Target, a GntR C-terminal domain-containing protein from an Acidobacteriota bacterium: MVTPISIPDIVELYEYRRILECFVVDKVAQSASHGQLEELATIVRPEEDPNAKLPDILAASSAFHLRLAELSANQRVENQLALVLCYVRRLDTICTQNVPGWIGHKEILSALRAHQAEAAKLVMARHIDLSRDKMLRLFGA

Starting design, an 89-residue minibinder: SDEEIIELALNLDVALMLLAQAVRNNNEKATEFLLKTAEKFYAELKREIKENPGSEDHESFVREAEKVREQIKRLREEWERKRREQRGR

Backbone model:
């Protein structure tokens, strides 16, 4: 049985996501190797394909965020983000009609490559807020 | 596959909860979008179940699809009733 969800629950889910993912990018900005950052770039490369289909974009996005969580080297955060991101992907699948024009993963990766933890947190938070606002526009909030 | 069926069923469960809220809130845009989405996912669910007849869980999947069909019908009828009341008011 799927846990009941409401519009306020979506808002809270995205707040929780922001807290966890900002922690994650803070850690990754400090610790990621060049090879790990190139792996992240490869994961999101399908988003750059002009013929990309929405399912491929959503899969790449999910894989990107999950790999970041893994690289934070905090198993409790990783486990919680796996649950959160599963729900976020489901909401995106249900509520998204079109391939998004801008996703923001390149900006996050740029901040990580510069090893700028505060910039990475700001870009991640904006990315999540944009995703939340897109979701809420369907429901008139 | 069983995994594809389960994923579609979970998508439908969430879509129907959101649809019920949209109907309750008299949100025409969200309601019409979610009705179309639920009908699309339902059609996909039925197709996947039909293409996977040897599953150990096949009968359970068929029953779930029937429950989904009834829920969509109920919510569509509730929405149509609300729309008539708004126009008649």
């Amino acid at each position: 049985m799927v846990t009941p969800i409401s519009i306020p629950d979506i808002v809270e889910l995205y707040e929780y996501r922001r807290i966890l993912e900002c922690f994650v990018v803070d850690k990754v900005a400090q610790s990621a190797s060049h090879g790990q950052l190139e792996e992240l770039a490869t994961i999101v490369r399908p988003e750059e394909d002009p013929n990309a289909k929405l399912p491929d974009i959503l899969a790449a996005s999910s894989a990107f965020h999950l790999r970041l969580a893994e690289l934070s080297a905090n198993q409790r955060v990783e486990n919680q983000l796996a649950l959160v991101l599963c729900y976020v992907r489901r909401l995106d699948t249900i509520c998204t009609q079109n391939v998004p024009g801008w996703i923001g993963h390149k900006e996050i990766l740029s901040a990580l490559r510069a090893h700028q933890a505060e910039a990475a947190k700001l870009v991640m938070a904006r990315h999540i807020d944009l995703s939340r606002d897109k979701m809420l526009r369907l429901f008139g909030a | 596959s069983d995994e594809e069926i389960i994923e579609l069923a979970l998508n439908l469960d969430v879509a129907l909860m959101l649809l019920a809220q949209a109907v309750r809130n008299n949100n025409e845009k969200a309601t019409e979008f979610l009705l179309k989405t639920a009908e699309k996912f339902y059609a996909e669910l039925k197709r996947e179940i039909k293409e996977n007849p040897g599953s150990e869980d096949h009968e359970s999947f068929v029953r779930e699809a029937e429950k989904v069909r009834e829920q969509i019908k109920r919510l569509r009828e509730e929405w149509e009733r609300k729309r008539r009341e708004q126009r008649g008011r």

The site spans the target's N-terminal stretch around Ile5, a helix and loop from Tyr87 to Gln97, and a C-terminal helix bearing Leu138 and Phe139. The binder faces it with its first two helices, and every mutation is in the binder. None of these binders has been made or tested, so all structures and outcomes are predictions.

Trial 1. Leu10, in helix 1, rests against target Val2 and Arg90. Is the L10F variant a predicted improvement over the starting design?

Result: No, it's a step backward. Phenylalanine reaches the same partners, so its extra bulk may simply fit less well.

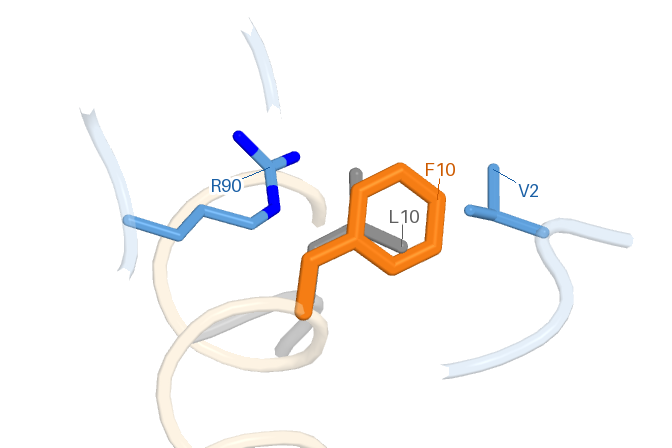
L10F beside target Val2 and Arg90, with the old side chain gray, the new one orange and target residues blue. Dashes in these pictures mark polar contacts in a single prediction; the text follows the consensus of the predictions, so the two can differ.

Trial 2. In helix 2, Ala30 touches target Leu138 and Phe139, while Thr37 grazes target Ile94. After A30W and T37F, is the binder predicted to attach better?

Result: No, about as before. Trp30 keeps only Phe139, and Phe37 meets target Thr93, Ile94 and Gln97. Binder Met17 loses target Val2 and Pro4, so gains and losses may cancel.

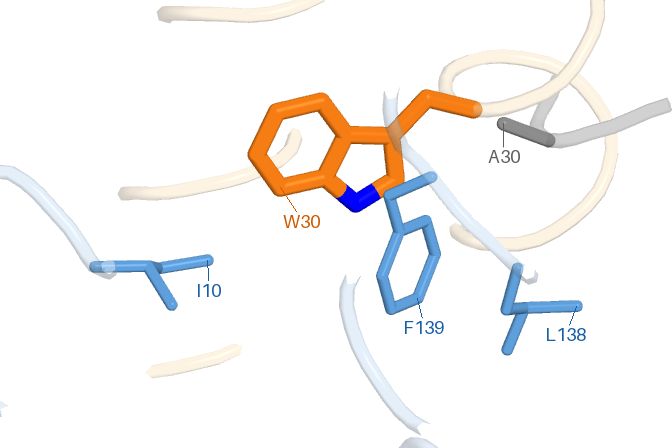
A30W with target Ile10, Leu138 and Phe139.

Trial 3. Leu34, in helix 2, leans on target Phe139. What is the call on L34V: keep, cut or indifferent?

Result: Indifferent; predicted binding is flat. Valine still reaches Phe139, so a smaller nonpolar side chain seems sufficient.

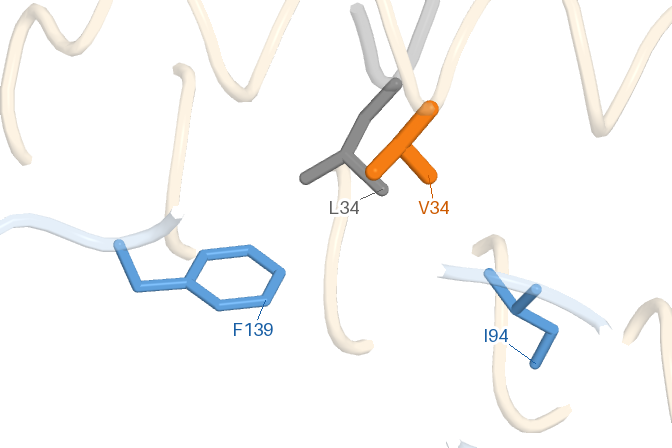
L34V with target Ile94 and Phe139.

Trial 4. L10G removes the side chain that lies against target Val2 and Arg90. What is the predicted verdict?

Result: Neutral. Glycine only brushes Arg90, suggesting that leucine's contacts here contribute little.

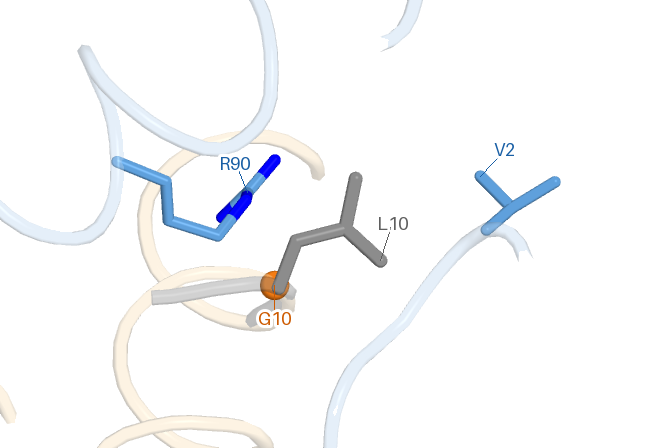
L10G with target Val2 and Arg90.

Trial 5. L34N puts an amide in place of the leucine next to target Phe139. Does it help or hurt predicted binding?

Result: It hurts badly, and no reliable binding arrangement emerges. Since valine is tolerated, polarity is the likely problem: burying an amide costs its hydrogen bonds to water.

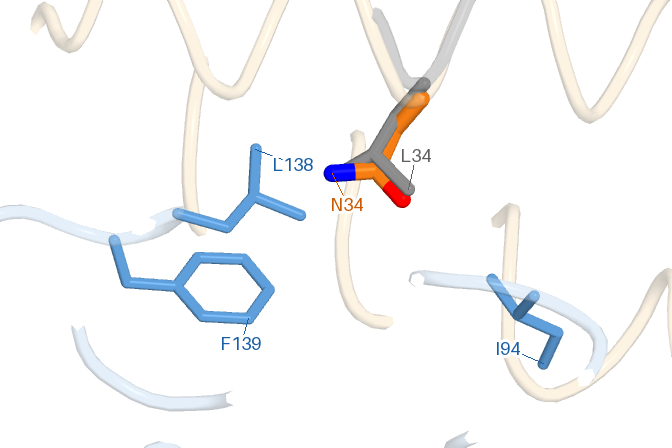
L34N laid onto the earlier design's pose, with target Ile94, Leu138 and Phe139.

Trial 6. In helix 1, Leu18 contacts target Phe139, while Gln21 touches target Ser6 and hydrogen-bonds to the backbone of target Ile5 and Ile7. Is the variant with L18N and Q21L a predicted improvement over the running best?

Result: No, it's a large step backward, with no dependable placement on the target. Asn18 brings polarity to a nonpolar surface, and leucine cannot make Gln21's hydrogen bonds. Either could be responsible.

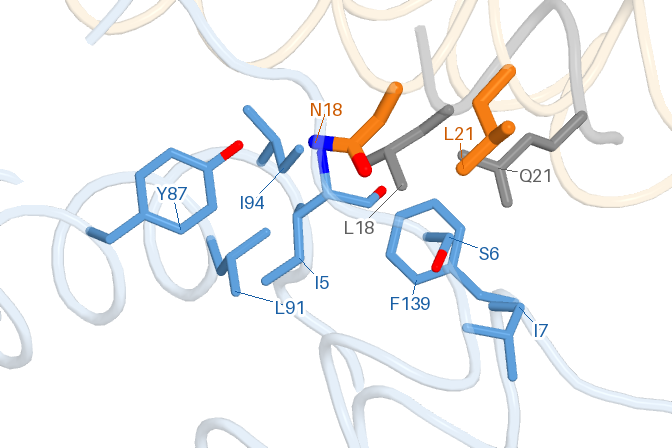
L18N and Q21L with target Ile5, Ser6, Ile7, Ile94 and Phe139.

Trial 7. Gln21 bonds to the target's N-terminal backbone, and Phe33, in helix 2, lies against target Cys95, Gln97 and Leu138. After Q21R and F33S, is the binder predicted to attach better?

Result: No, it attaches far less well, and its position is uncertain. Losing the ring at 33, adding charge at 21, or both may undo the fit.

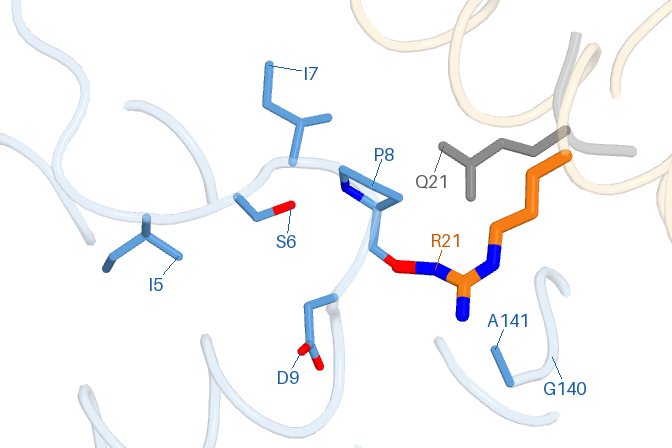
Q21R with target Ile5, Ser6, Ile7 and Asp9.

Trial 8. Ala15, in helix 1, touches target Ile94, and Ala30 touches target Leu138 and Phe139. What is the call on A15K with A30R?

Result: Cut; predicted binding worsens. The binder adopts a different pose, where Arg30 forms a salt bridge with target Glu78 and Lys15 has no lasting partner. The original nonpolar surface probably suits one or both charges poorly.

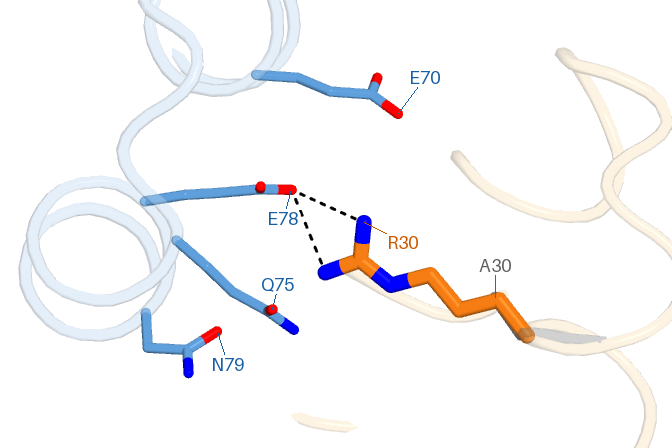
A30R with target Glu70, Gln75, Glu78 and Asn79, the old binder laid onto the new pose.

Trial 9. Asp13, in helix 1, touches target Val2, and Gln21 bonds to the backbone of target Ile5 and Ile7. What is the predicted verdict on D13N with Q21R?

Result: Detrimental. Asn13 keeps Val2, while Arg21 lies against Ile7 without the hydrogen bonds, a plausible cost. This milder setback hints that F33S contributes to the one in trial 7.

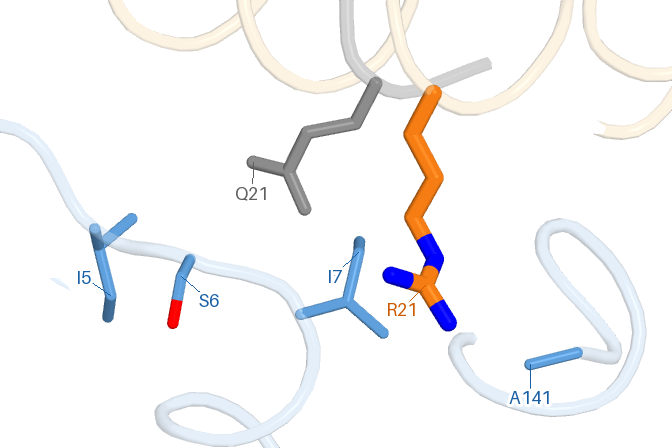
Q21R with target Ile5, Ser6, Ile7 and Ala141.

Trial 10. F33Y adds a hydroxyl to the ring that sits against target Cys95, Gln97 and Leu138. Does it help or hurt predicted binding?

Result: It helps greatly, and the variant becomes the running best. Tyr33 contacts target Ile94, Cys95 and Leu138 and hydrogen-bonds to the backbone of target Ile94 and Thr96. The hydroxyl likely satisfies exposed backbone where the helix turns into a loop, while the ring still provides nonpolar contact.

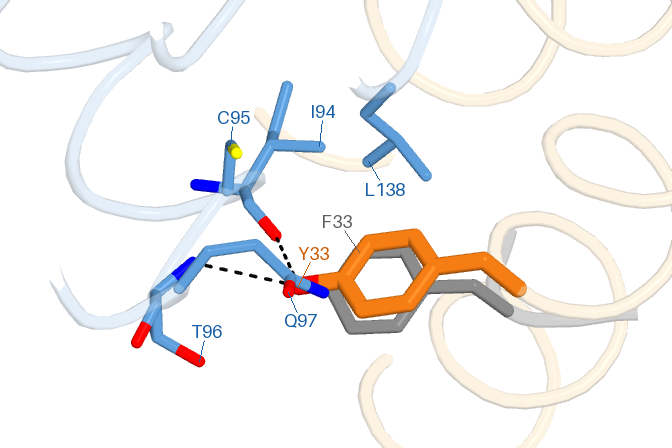
F33Y with target Ile94, Cys95, Thr96, Gln97 and Leu138.

Trial 11. L10I swaps the leucine beside target Val2 and Arg90 for its isomer. Is this variant a predicted improvement over the running best?

Result: No, it's a step backward. The partners are unchanged and don't explain why. With glycine tolerated and phenylalanine not, an awkward shape may cost more here than an absent side chain.

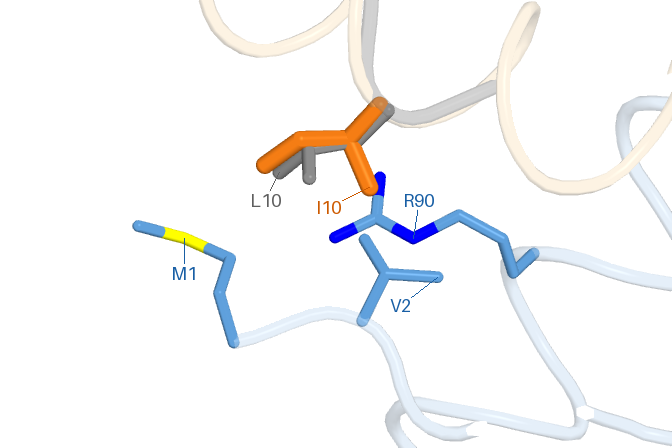
L10I with target Met1, Val2 and Arg90.

Trial 12. Gln21 bonds to the backbone of target Ile5 and Ile7, while Gln86, in helix 3, has no persistent target contact. After Q21Y and Q86L, is the binder predicted to attach better?

Result: Yes, it attaches better, and both mutations carry forward. Tyr21 lies against target Ile5, Ser6, Ile7 and Phe139, and binder Met17 gains a backbone hydrogen bond with Ile5. Leu86 stays out of contact, so the ring bridging the target's two ends is the likelier cause, though it is not tested alone.

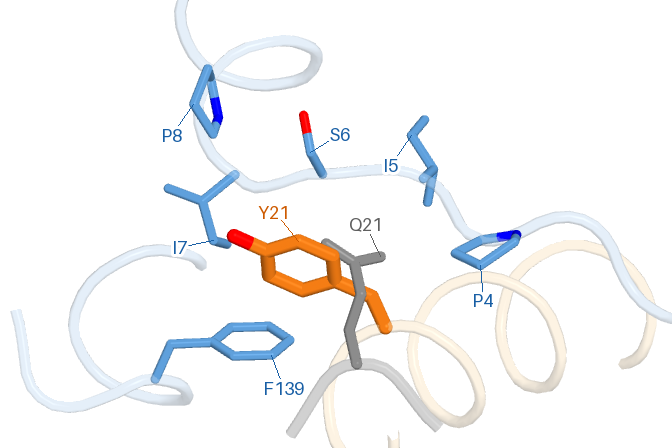
Q21Y with target Ile5, Ser6, Ile7 and Phe139.

Trial 13. Glu7, in helix 1, forms salt bridges with target Arg89 and Arg90. What is the call on E7F?

Result: Cut; predicted binding worsens. Phe7 finds no regular partner, and the lost charge pairing is the likely reason.

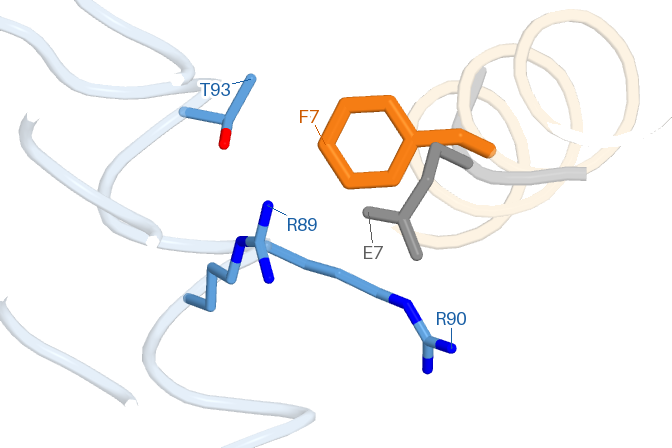
E7F with target Arg89, Arg90 and Thr93.

Trial 14. In helix 1, Ile6 has no consistent target contact, and Leu16 touches target Val2. What is the predicted verdict on I6R with L16F?

Result: Neutral. Neither new residue engages the target steadily, suggesting that both positions are peripheral.

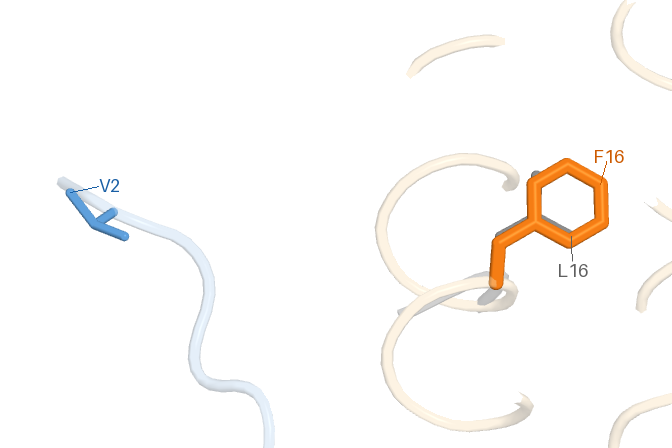
L16F with target Val2.

Trial 15. Glu7 pairs with target Arg89 and Arg90, and Tyr21 covers target Ile5, Ser6, Ile7 and Phe139. Do E7R and Y21D together help or hurt predicted binding?

Result: They hurt badly. Arg7 holds no contact, and Asp21 only skims Ile5, Ser6 and Ile7. Repulsion from the target's arginines and loss of the ring may both contribute.

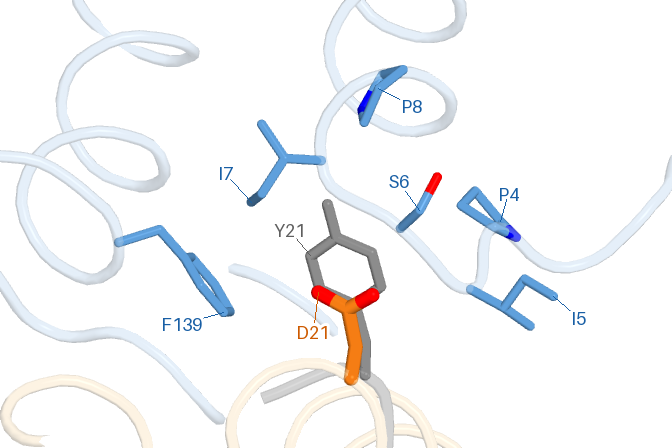
Y21D with target Ile5, Ser6, Ile7 and Phe139.

Trial 16. In the running best, Tyr33 bonds to the backbone of target Ile94 and rests on target Leu138. Is the Y33Q variant a predicted improvement?

Result: No, it's a large step backward. Gln33 bonds to the backbone of target Cys95 and touches target Gln97 and Leu138. A hydrogen bond apparently cannot make up for the broad, rigid ring.

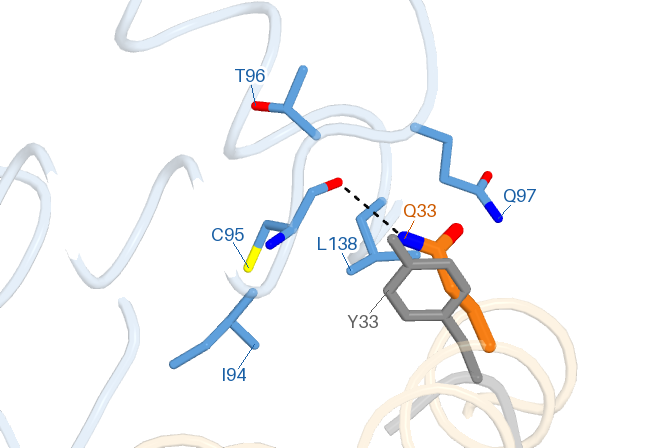
Y33Q with target Ile94, Cys95, Gln97 and Leu138.

Trial 17. Asn11, in helix 1, hydrogen-bonds to target Arg90 and touches target Thr93, while Leu16 touches target Val2. After N11S and L16F, is the binder predicted to attach better?

Result: No, about as before. Ser11 loses Thr93 but keeps a bond to Arg90, and Phe16 retains Val2, probably preserving what matters.

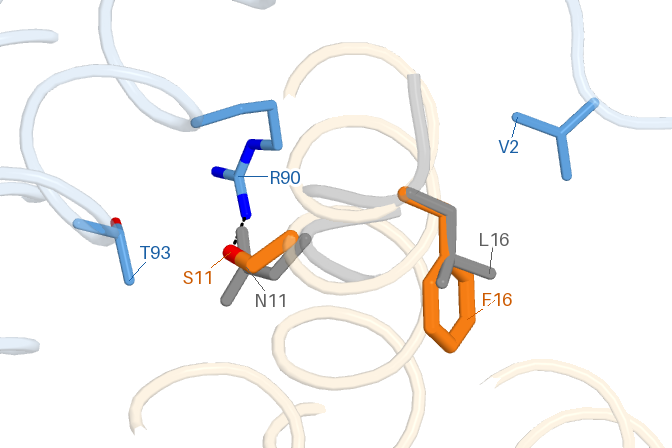
N11S and L16F with target Val2, Arg90 and Thr93.

Trial 18. Glu7 pairs with target Arg89 and Arg90, and Ala15 touches target Ile94. What is the call on E7D with A15L?

Result: Keep; predicted binding improves, and both mutations join the running best. Asp7 gives up Arg89 but holds Arg90 through a salt bridge and a hydrogen bond involving backbone, while Leu15 lies against Ile94. The shorter acid may sit better, or leucine may bury more surface; their effects cannot be separated.

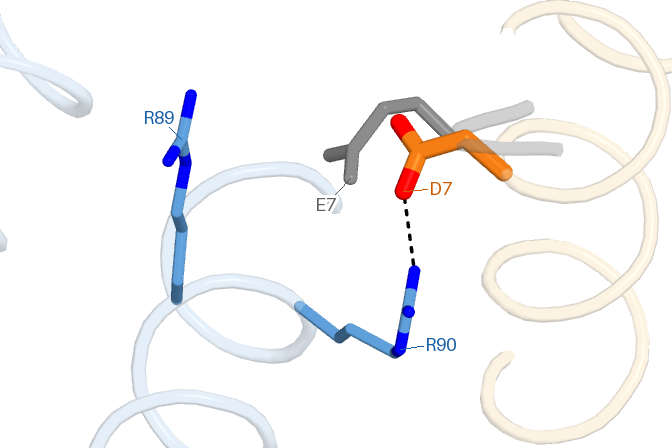
E7D with target Arg89 and Arg90.

Trial 19. Val14, in helix 1, contacts target Tyr87 and Ile94, while Phe41, in helix 2, contacts target Thr93 and Ile94. What is the predicted verdict on V14L with F41M?

Result: Neutral, so neither is kept. Leu14 extends to target Arg90 and Leu91, but Met41 falls out of contact, possibly offsetting any gain.

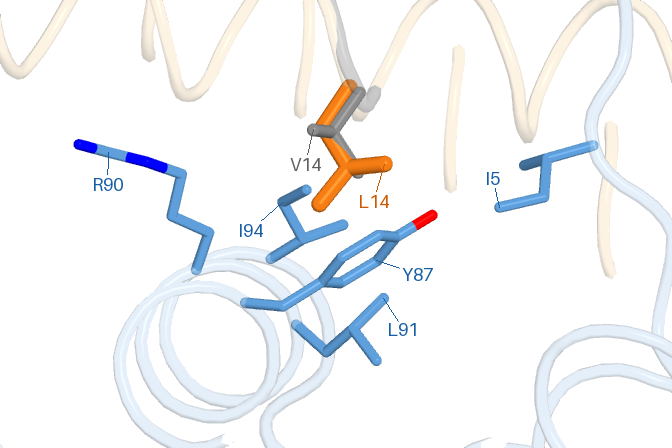
V14L with target Tyr87, Arg90, Leu91 and Ile94.

The best design overall comes from trial 18. It carries E7D, A15L, Q21Y, F33Y and Q86L, has a confidently modelled interface, and is predicted to bind far better than the starting design.

Final design: SDEEIIDLALNLDVLLMLLAYAVRNNNEKATEYLLKTAEKFYAELKREIKENPGSEDHESFVREAEKVREQIKRLREEWERKRRELRGR

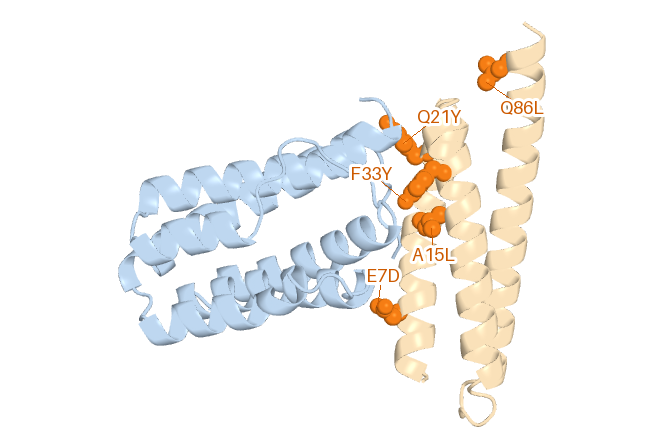
The whole final complex, with the target pale blue, the binder pale orange and side chains that differ from the start as orange spheres.

Against this target, the predictions favor a nonpolar core with well-placed polar anchors. The clearest preference is tyrosine at binder position 33, offering a ring to target Leu138 and a hydroxyl to the backbone around target Ile94 and Thr96. Tyrosine also appears to suit position 21, spanning target Ile5, Ile7 and Phe139. An acid at position 7 and a small hydrogen-bonding residue at 11 suit target Arg90.

Between these anchors, the favored design uses nonpolar side chains at binder positions 14, 15, 18, 30, 34 and 41 to cover target Ile94, Leu138 and Phe139, though extra bulk does not reliably help. The predictions argue against asparagine at 34, glutamine at 33, loss of the acid at 7, and phenylalanine or isoleucine at 10. On evidence from paired mutations only, they also disfavor charge at 15, 21 or 30 and a polar residue at 18.